Q: The target is a DUF4326 domain-containing protein from Actinomycetes: MTGEARTPRRVRVTWRHKGGRQPSGVVYVGRPTRWGNPYPVQTYGLNEALRRFREHLRARPDLVADAREVLTGYDLACYCPEGQPCHADEWLTLLNTSQVG

The starting antibody Fv, its heavy (HC) and light (LC) chains each numbered sequentially, is: VH: QVQLVQSGAEVKETGESLNISCKVSGNSSLNYFISWVRQMPGNGLEWMGRILPFDSYPNYRPSFQGHVTISADKSTSTAYLQWRSLKASDTAMYYCARFGLSVEEEEDDDDDFDIWGQGTMVTVSS VL: EIVMTQSPLTLPVTPGAPASISCRSSQSLLDEYEPVRFDWYLQKPGQSPQLLIYLTSDRDSGVPDRFSGSGSGTDFTLKISRVEAEDVGVYYCMQSTDHVDFGQGTRLEIK

Here is the predicted structure of the unmutated complex.
């Protein structure tokens, strides 16, 4: 009860070294990983890309179940600017609220 | 230091099955793609597909979808490339390669570089 | 699928002379937020490919500074300021924005 872990959060990718390690406790969730948004902002615009991403998650309960197993407890990294809505926020909402709601 | 060690050369006949392997040796994260790259004799490099051992989920170049199977066993840190029925046109050198997903700020450890296996020569006679 | 087209396909060079290899992608590799995932590889005779340049212009560890990369969008260039005998091999450009596509290769030769 008193040992509640820190709530996972979104982390902006700020590094440039190819082949480097992700920091401990962080998982990259951008393309081309399976956690990425298949609807690029460059193609659809921000609002439509996120709307399509929410539909993608609703259509893929198997993907969401796998994400709960694999991503739960990790901070999620993406290249999106701080303060801008992105697909990682959608993952965090799903993963941090557990399956009660 | 992380290395990709591939299974040995294969000489096969058309119609036979084949499974070649790529073992990640050393202390390595499972959160990097392992790709398979074909090089036909006298030709360039051709990406076939990849798998992320962390979640064991393959992606394929469309032209290879259904022709090969890419899989991984994360308990042994090994990726596989499998054919159900070889063709003479499958004669080639096959590399596995680890391409980095992201760039990190820290440079205190070299084990996360893009790394290529030594190659597995597959010869298929008709 | 992104077609990567290299030029020239064969590049004979006098030792000490500069060399330049171009690579053109069939569509732009620019992304709004993500880095441009464009790399150069060298395959020396009898060896596996090795990374030279990543993210368009960053040299891999241990790569001499006579190698440089540049470009954006669809047009990318690898330059070698002074070619040495050890530079012989086939150079490939590669994009990895989603799937991976290699150029057809440029064979660098000493003449």
């Amino acid at each position: 009860m008193t040992g509640e872990a820190r709530t996972p959060r979104r982390v902006r990718v700020t590094w440039r070294h190819k082949g480097g390690r992700q920091p401990s406790g962080v998982v990259y969730v951008g393309r081309p990983t399976r956690w990425g948004n298949p609807y690029p902002v460059q193609t659809y615009g921000l609002n439509e890309a996120l709307r399509r991403f929410r539909e993608h998650l609703r259509a893929r309960p198997d993907l969401v179940a796998d994400a709960r197993e694999v991503l739960t407890g990790y901070d999620l990294a993406c290249y999106c600017p701080e303060g801008q809505p992105c697909h990682a926020d959608e993952w965090l909402t799903l993963l941090n609220t557990s399956q009660v709601g | 230091q992380v290395q990709l060690v591939q299974s040995g050369a294969e000489v096969k006949e058309t119609g036979e099955s084949l499974n070649i392997s790529c073992k990640v040796s050393g202390n390595s994260s499972l959160n990097y793609f392992i790709s398979w790259v074909r090089q036909m004799p006298g030709n360039g490099l051709e990406w076939m597909g990849r798998i992320l051992p962390f979640d064991s989920y393959p992606n394929y170049r469309p032209s290879f979808q259904g022709h090969v199977t890419i899989s991984a066993d994360k308990s042994t840190s090994t990726a596989y490339l499998q054919w159900r029925s070889l063709k003479a046109s499958d004669t080639a050198m096959y590399y596995c390669a680890r391409f980095g997903l992201s760039v990190e700020e820290e440079e205190d450890d070299d084990d996360d570089f893009d790394i290529w296996g030594q190659g597995t020569m597959v010869t298929v006679s008709s | 699928e992104i077609v990567m087209t290299q030029s020239p396909l064969t590049l004979p060079v006098t030792p000490g002379a500069p060399a330049s290899i171009s690579c053109r992608s069939s569509q732009s590799l620019l992304d709004e937020y993500e880095p441009v995932r464009f790399d150069w590889y060298l395959q020396k005779p009898g060896q596996s490919p090795q990374l030279l340049i990543y993210l368009t212009s960053d040299r891999d560890s241990g790569v001499p500074d006579r190698f440089s990369g540049s470009g954006s969008g669809t047009d990318f260039t690898l330059k070698i300021s002074r070619v040495e005998a050890e530079d012989v091999g086939v150079y490939y450009c590669m994009q990895s924005t989603d799937h991976v596509d290699f150029g057809q290769g440029t064979r660098l030769e000493i003449k």

A: All structures and outcomes here come from computational prediction, not measurement.

Q: In CDR-L1, LC Asp31 forms a salt bridge with target Arg31. What does LC D31Y do?

A: The design is predicted to bind more tightly and becomes the baseline. The tyrosine lies against target Arg31, whose backbone gains a hydrogen bond from LC Arg37. Stacking a ring on arginine may make up for the lost charge pair.

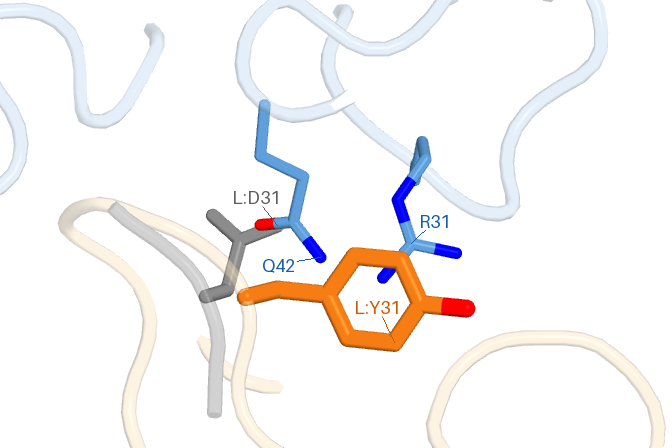
LC D31Y beside target Arg31 and Gln42, with the old side chain gray, the new orange and the target blue. The close-ups each come from a single predicted structure, whose polar contacts are dashed; the text goes by what most predictions agree on, which may be fewer bonds.

Q: What about HC D55A + HC D109S + LC T97S? HC Asp55 hydrogen-bonds to target Trp35, HC Asp109 grazes target Gly19 and Gly20, and LC Thr97's backbone bonds to target Arg31.

A: They are predicted to impair binding and are dropped. The binder shifts, and the new residues make little or no contact. Losing those hydrogen bonds probably hurts, though no swap is isolated.

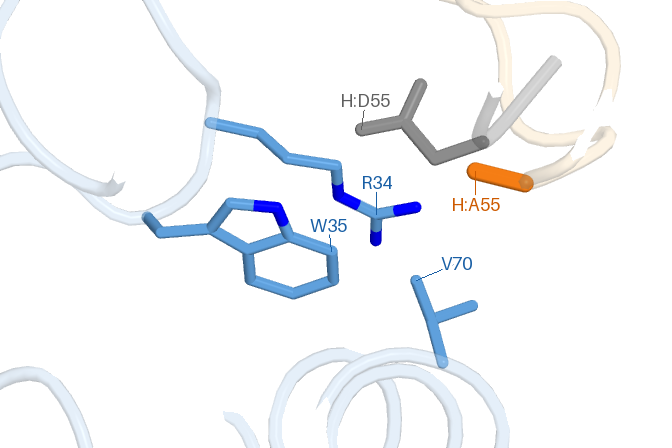
HC D55A with target Arg34, Trp35 and Val70.

Q: HC Arg50, in CDR-H2, rests on target Pro32. How does HC R50F fare?

A: Predicted binding is about the same, so arginine stays. Phenylalanine covers the same proline, suggesting that this contact needs no charge.

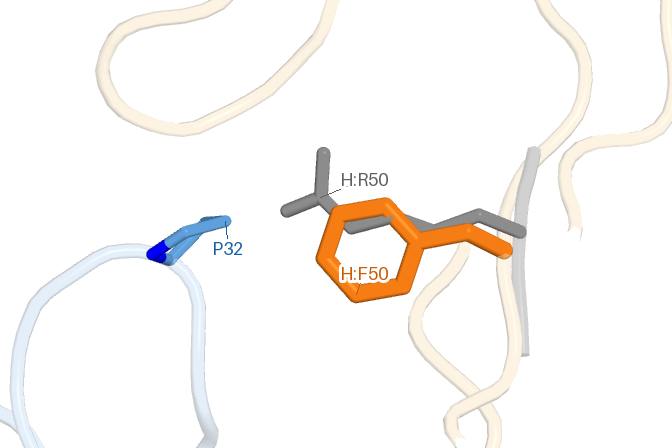
HC R50F with target Pro32.

Q: LC Arg37 bonds to target Arg31's backbone, close to its like charge. What happens with LC R37G?

A: This design is predicted to bind more weakly and is set aside. Glycine only brushes target His17, and neighboring CDR-L1 residues lose their hold on target Arg31 and Gln42. A long side chain may brace the loop.

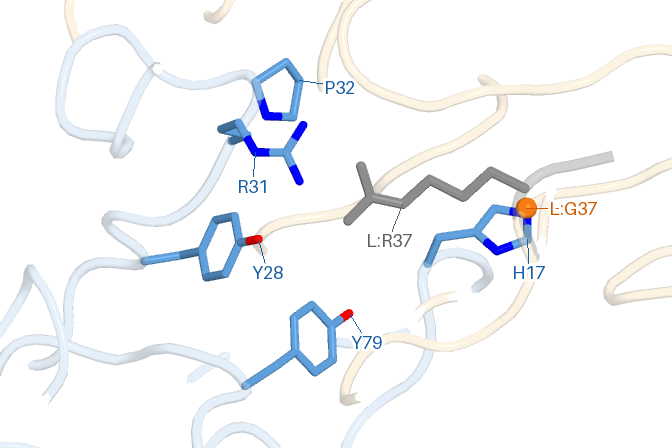
LC R37G with target His17, Tyr28, Arg31 and Tyr79.

Q: And HC L101D + HC S102L + LC Y33R? The CDR-H3 pair makes only glancing contacts, while LC Tyr33 lies against target Tyr79, Pro81 and Gln84.

A: Predicted binding hardly moves, and the baseline stands. HC Asp101 pairs with target Arg16 and HC Leu102 meets target Tyr28. LC Arg33 retains a hydrogen bond to target Gln84 but leaves Tyr79, so gains and losses may cancel.

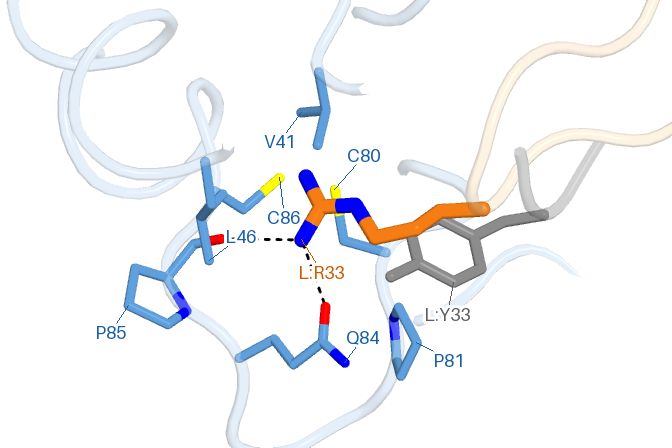
LC Y33R with target Cys80, Pro81, Gln84 and Pro85.

Q: HC Phe113 leans on target Lys18, and LC Glu32's backbone bonds to target Gln42. What comes of HC F113S + LC E32D?

A: The pair is predicted to improve binding and is kept. LC Asp32 nestles against target Pro40 and Val41 and bonds to the backbone of Val41 and Gln42. HC Ser113 makes no lasting contact, but HC Asp114 forms a salt bridge with target Lys18. Either change could be responsible.

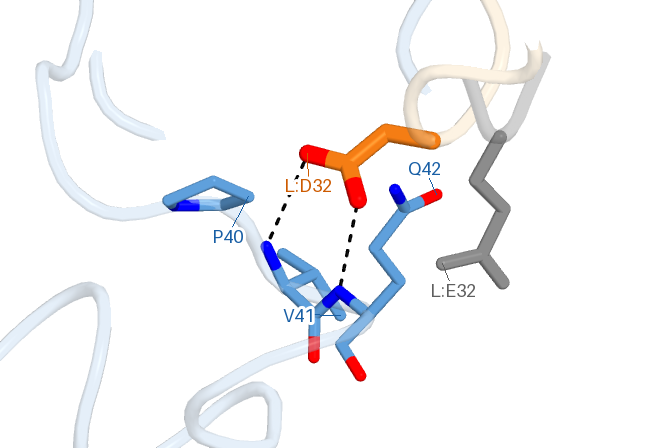
LC E32D with target Pro40, Val41 and Gln42.

Q: What about HC L52F + HC G100E? HC Leu52 has no stable contact, and HC Gly100 skims target His17 to Gly19.

A: This design is predicted to bind more tightly and takes over as the baseline. HC Phe52 reaches target Thr33, while HC Glu100 only brushes the target. HC Asn31 gains bonds to the backbone of target Val26 and Tyr28, so the larger side chains may help seat neighboring loops.

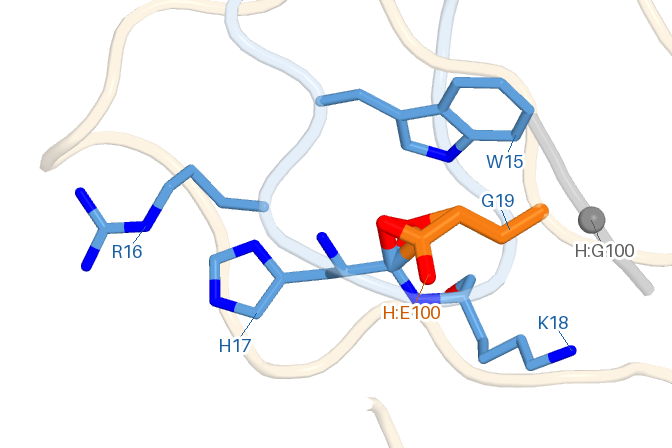
HC G100E near target Trp15, Lys18 and Gly19, with the old binder overlaid on the new pose.

Q: LC Arg37 now hydrogen-bonds to target Tyr28. What does LC R37K do?

A: It leaves predicted binding about level and is not adopted. Lysine loses that bond and just grazes target Tyr79. Considering the glycine result, length or charge probably matters more than the bond.

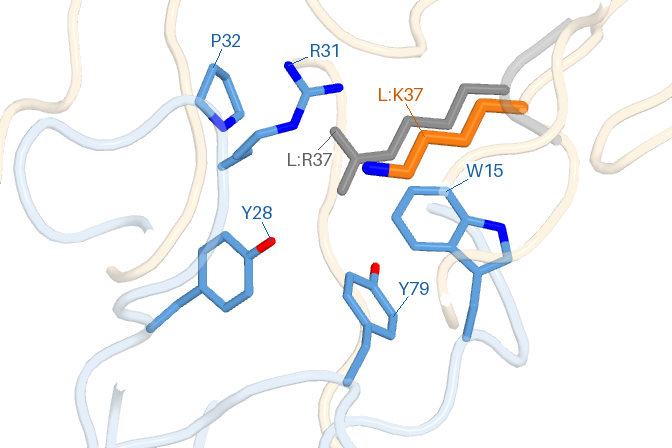
LC R37K with target Trp15, Tyr28 and Tyr79.

Q: How does HC S102I + LC E34R + LC T97D fare? HC Ser102 lightly touches target Val13 and Trp15. Target Arg31 forms a salt bridge with LC Glu34 and bonds to LC Thr97's backbone.

A: Together they are predicted to improve binding, and all are carried forward. In a shifted pose, HC Ile102 sits against target Val13, Trp15 and Tyr28, and LC Arg34 against target Trp15 and Tyr79. LC Asp97 takes over the salt bridge. Covering this largely aromatic patch while keeping the arginine paired may explain the gain.

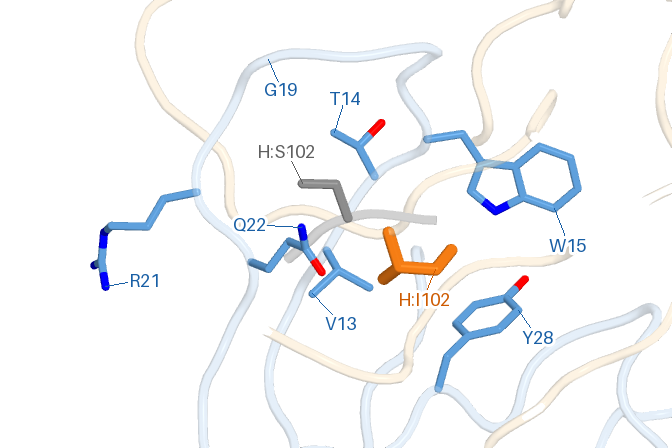
HC S102I with target Val13, Trp15 and Tyr28.

Q: In CDR-H1, HC Asn31 bonds to the backbone of target Val26 and Tyr28. What happens with HC N31K?

A: The design is predicted to bind much more weakly and is discarded. Lysine bonds to the backbone of target Pro23 and Val26, the pose moves, and HC Ser29 loses target Gln22. Asparagine's short amide, which both donates and accepts hydrogen bonds, likely suits this strand better.

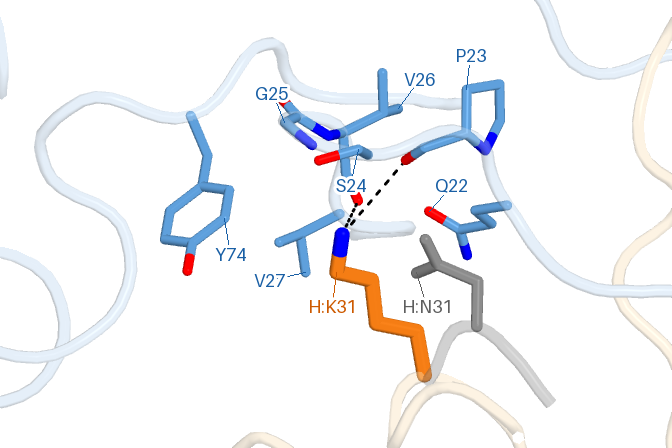
HC N31K with target Gln22, Pro23 and Val26.

Q: And HC E100A + HC V103T + LC Y33F? HC Glu100 lies on target Trp15, HC Val103 pairs backbones with target Thr14, and LC Tyr33 hydrogen-bonds to target Gln84.

A: Binding is predicted to be weaker, so the baseline holds. HC Ala100 scarcely reaches the tryptophan, HC Thr103 loses the backbone pairing, and LC Phe33 still packs but lacks the bonding hydroxyl. Any of these could contribute.

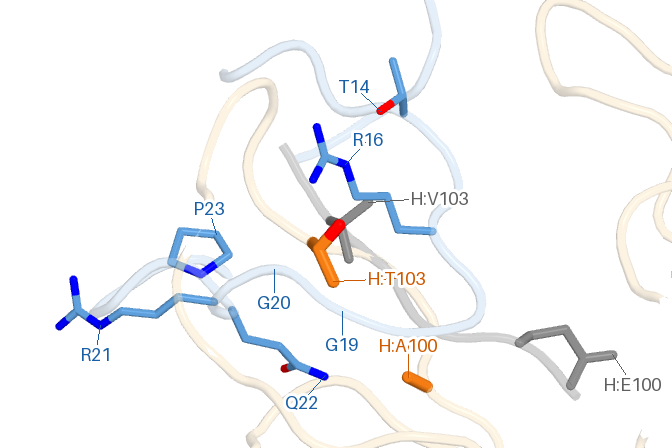
HC V103T and HC E100A with target Thr14, Arg16, Gly20 and Arg21.

Q: HC Arg50 still rests on target Pro32, and HC Asp109 grazes target Gly19 and Gly20. What does HC R50L + HC D109E do?

A: The prediction is essentially unchanged, and neither is kept. Leucine also covers the proline. HC Glu109 pairs backbones with target Gly20, perhaps offset by CDR-H3 losing contact with target Trp15.

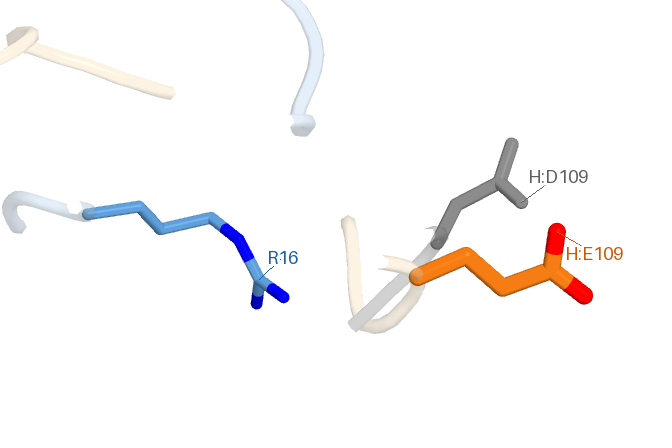
HC D109E with target Arg16.

Q: What about HC F54A + LC D60E? HC Phe54 packs against target Val27, Val70 and Tyr74, and LC Asp60 forms a salt bridge with target Lys18.

A: The swaps are predicted to impair binding and are left out. LC Glu60 preserves the bridge, while HC Ala54 barely reaches target Val70. The uncovered hydrophobic patch is the likelier cause, though the swaps are not separated.

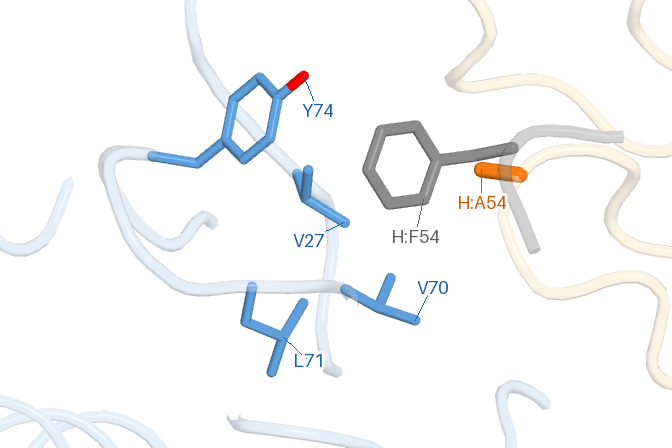
HC F54A with target Val27, Val70, Leu71 and Tyr74.

Q: LC Asp32 contacts target Val41 and hydrogen-bonds with Gln42. How does LC D32E fare?

A: Predicted binding is much the same, and aspartate stays. Glutamate makes no lasting contact, so those bonds seem dispensable in this baseline.

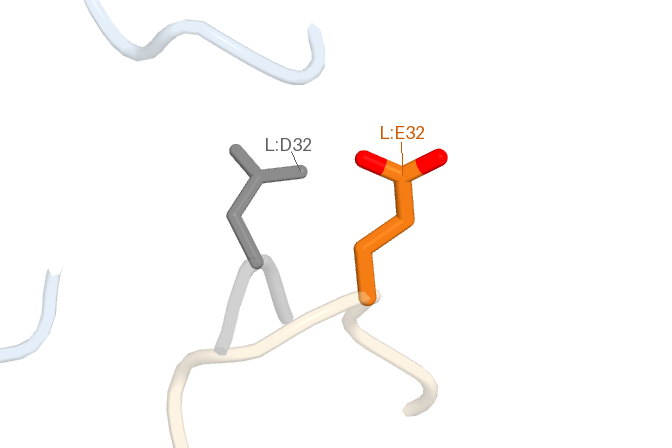
LC D32E, with the old binder overlaid on the new pose and no target residue close enough to draw.

Q: HC Phe52 lies against target Val27 and Thr33, and HC Glu100 against target Trp15. What comes of HC F52L + HC E100G?

A: Undoing these earlier swaps is predicted to impair binding sharply, so both reversals are dropped. Leucine hardly touches target Thr33, glycine loses contact, and the binder shifts, breaking bonds from CDR-H1 to target Gln22 and Val26. One or both larger residues probably support the pose.

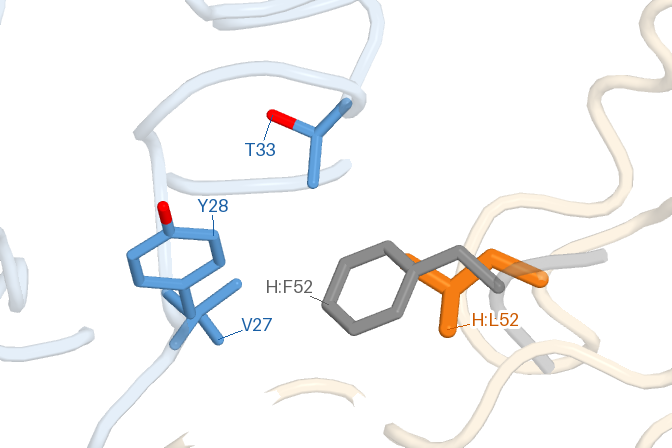
HC F52L with target Val27, Tyr28 and Thr33.

Q: Which design is best overall?

A: The baseline carrying HC L52F + G100E + S102I + F113S and LC D31Y + E32D + E34R + T97D. It is predicted to bind far more tightly than the start, with a confidently modelled interface: VH: QVQLVQSGAEVKETGESLNISCKVSGNSSLNYFISWVRQMPGNGLEWMGRIFPFDSYPNYRPSFQGHVTISADKSTSTAYLQWRSLKASDTAMYYCARFELIVEEEEDDDDDSDIWGQGTMVTVSS VL: EIVMTQSPLTLPVTPGAPASISCRSSQSLLYDYRPVRFDWYLQKPGQSPQLLIYLTSDRDSGVPDRFSGSGSGTDFTLKISRVEAEDVGVYYCMQSDDHVDFGQGTRLEIK

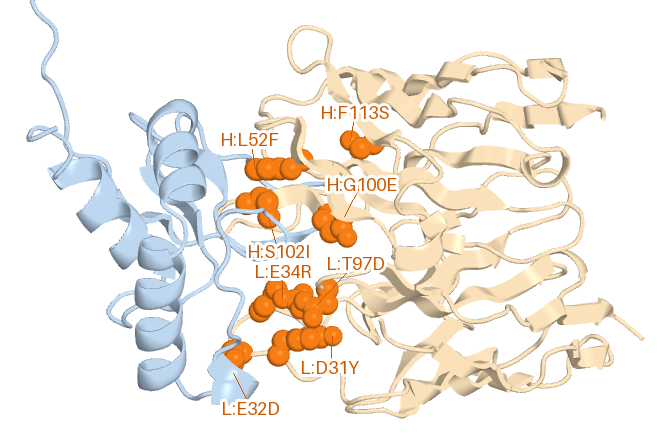
The final complex, with the target pale blue, the binder pale orange and changed side chains as orange spheres.

Q: What does this target want from a binder?

A: The predictions favor a short amide at HC 31 for the backbone of target Val26 and Tyr28, and a long basic residue at LC 37. Evidence from combined swaps points to aromatics at HC 52 and 54 around target Val27, and to HC Glu100, HC Ile102 and LC Arg34 around target Trp15.

In the modelled complex, CDR-H3 also pairs backbones with target Thr14, Arg16 and Arg21. Acidic residues meet the target's basic ones: HC Glu104 and Glu106 at Arg21, LC Asp60 at Lys18, and LC Asp97 and Asp98 at Arg31, where LC 31 does better as tyrosine than aspartate.

HC 50 tolerates hydrophobic replacements, and LC 32 takes either acid. The predictions disfavor lysine at HC 31, glycine at LC 37 and, less certainly, shrinking HC 52, 54, 55 or 100.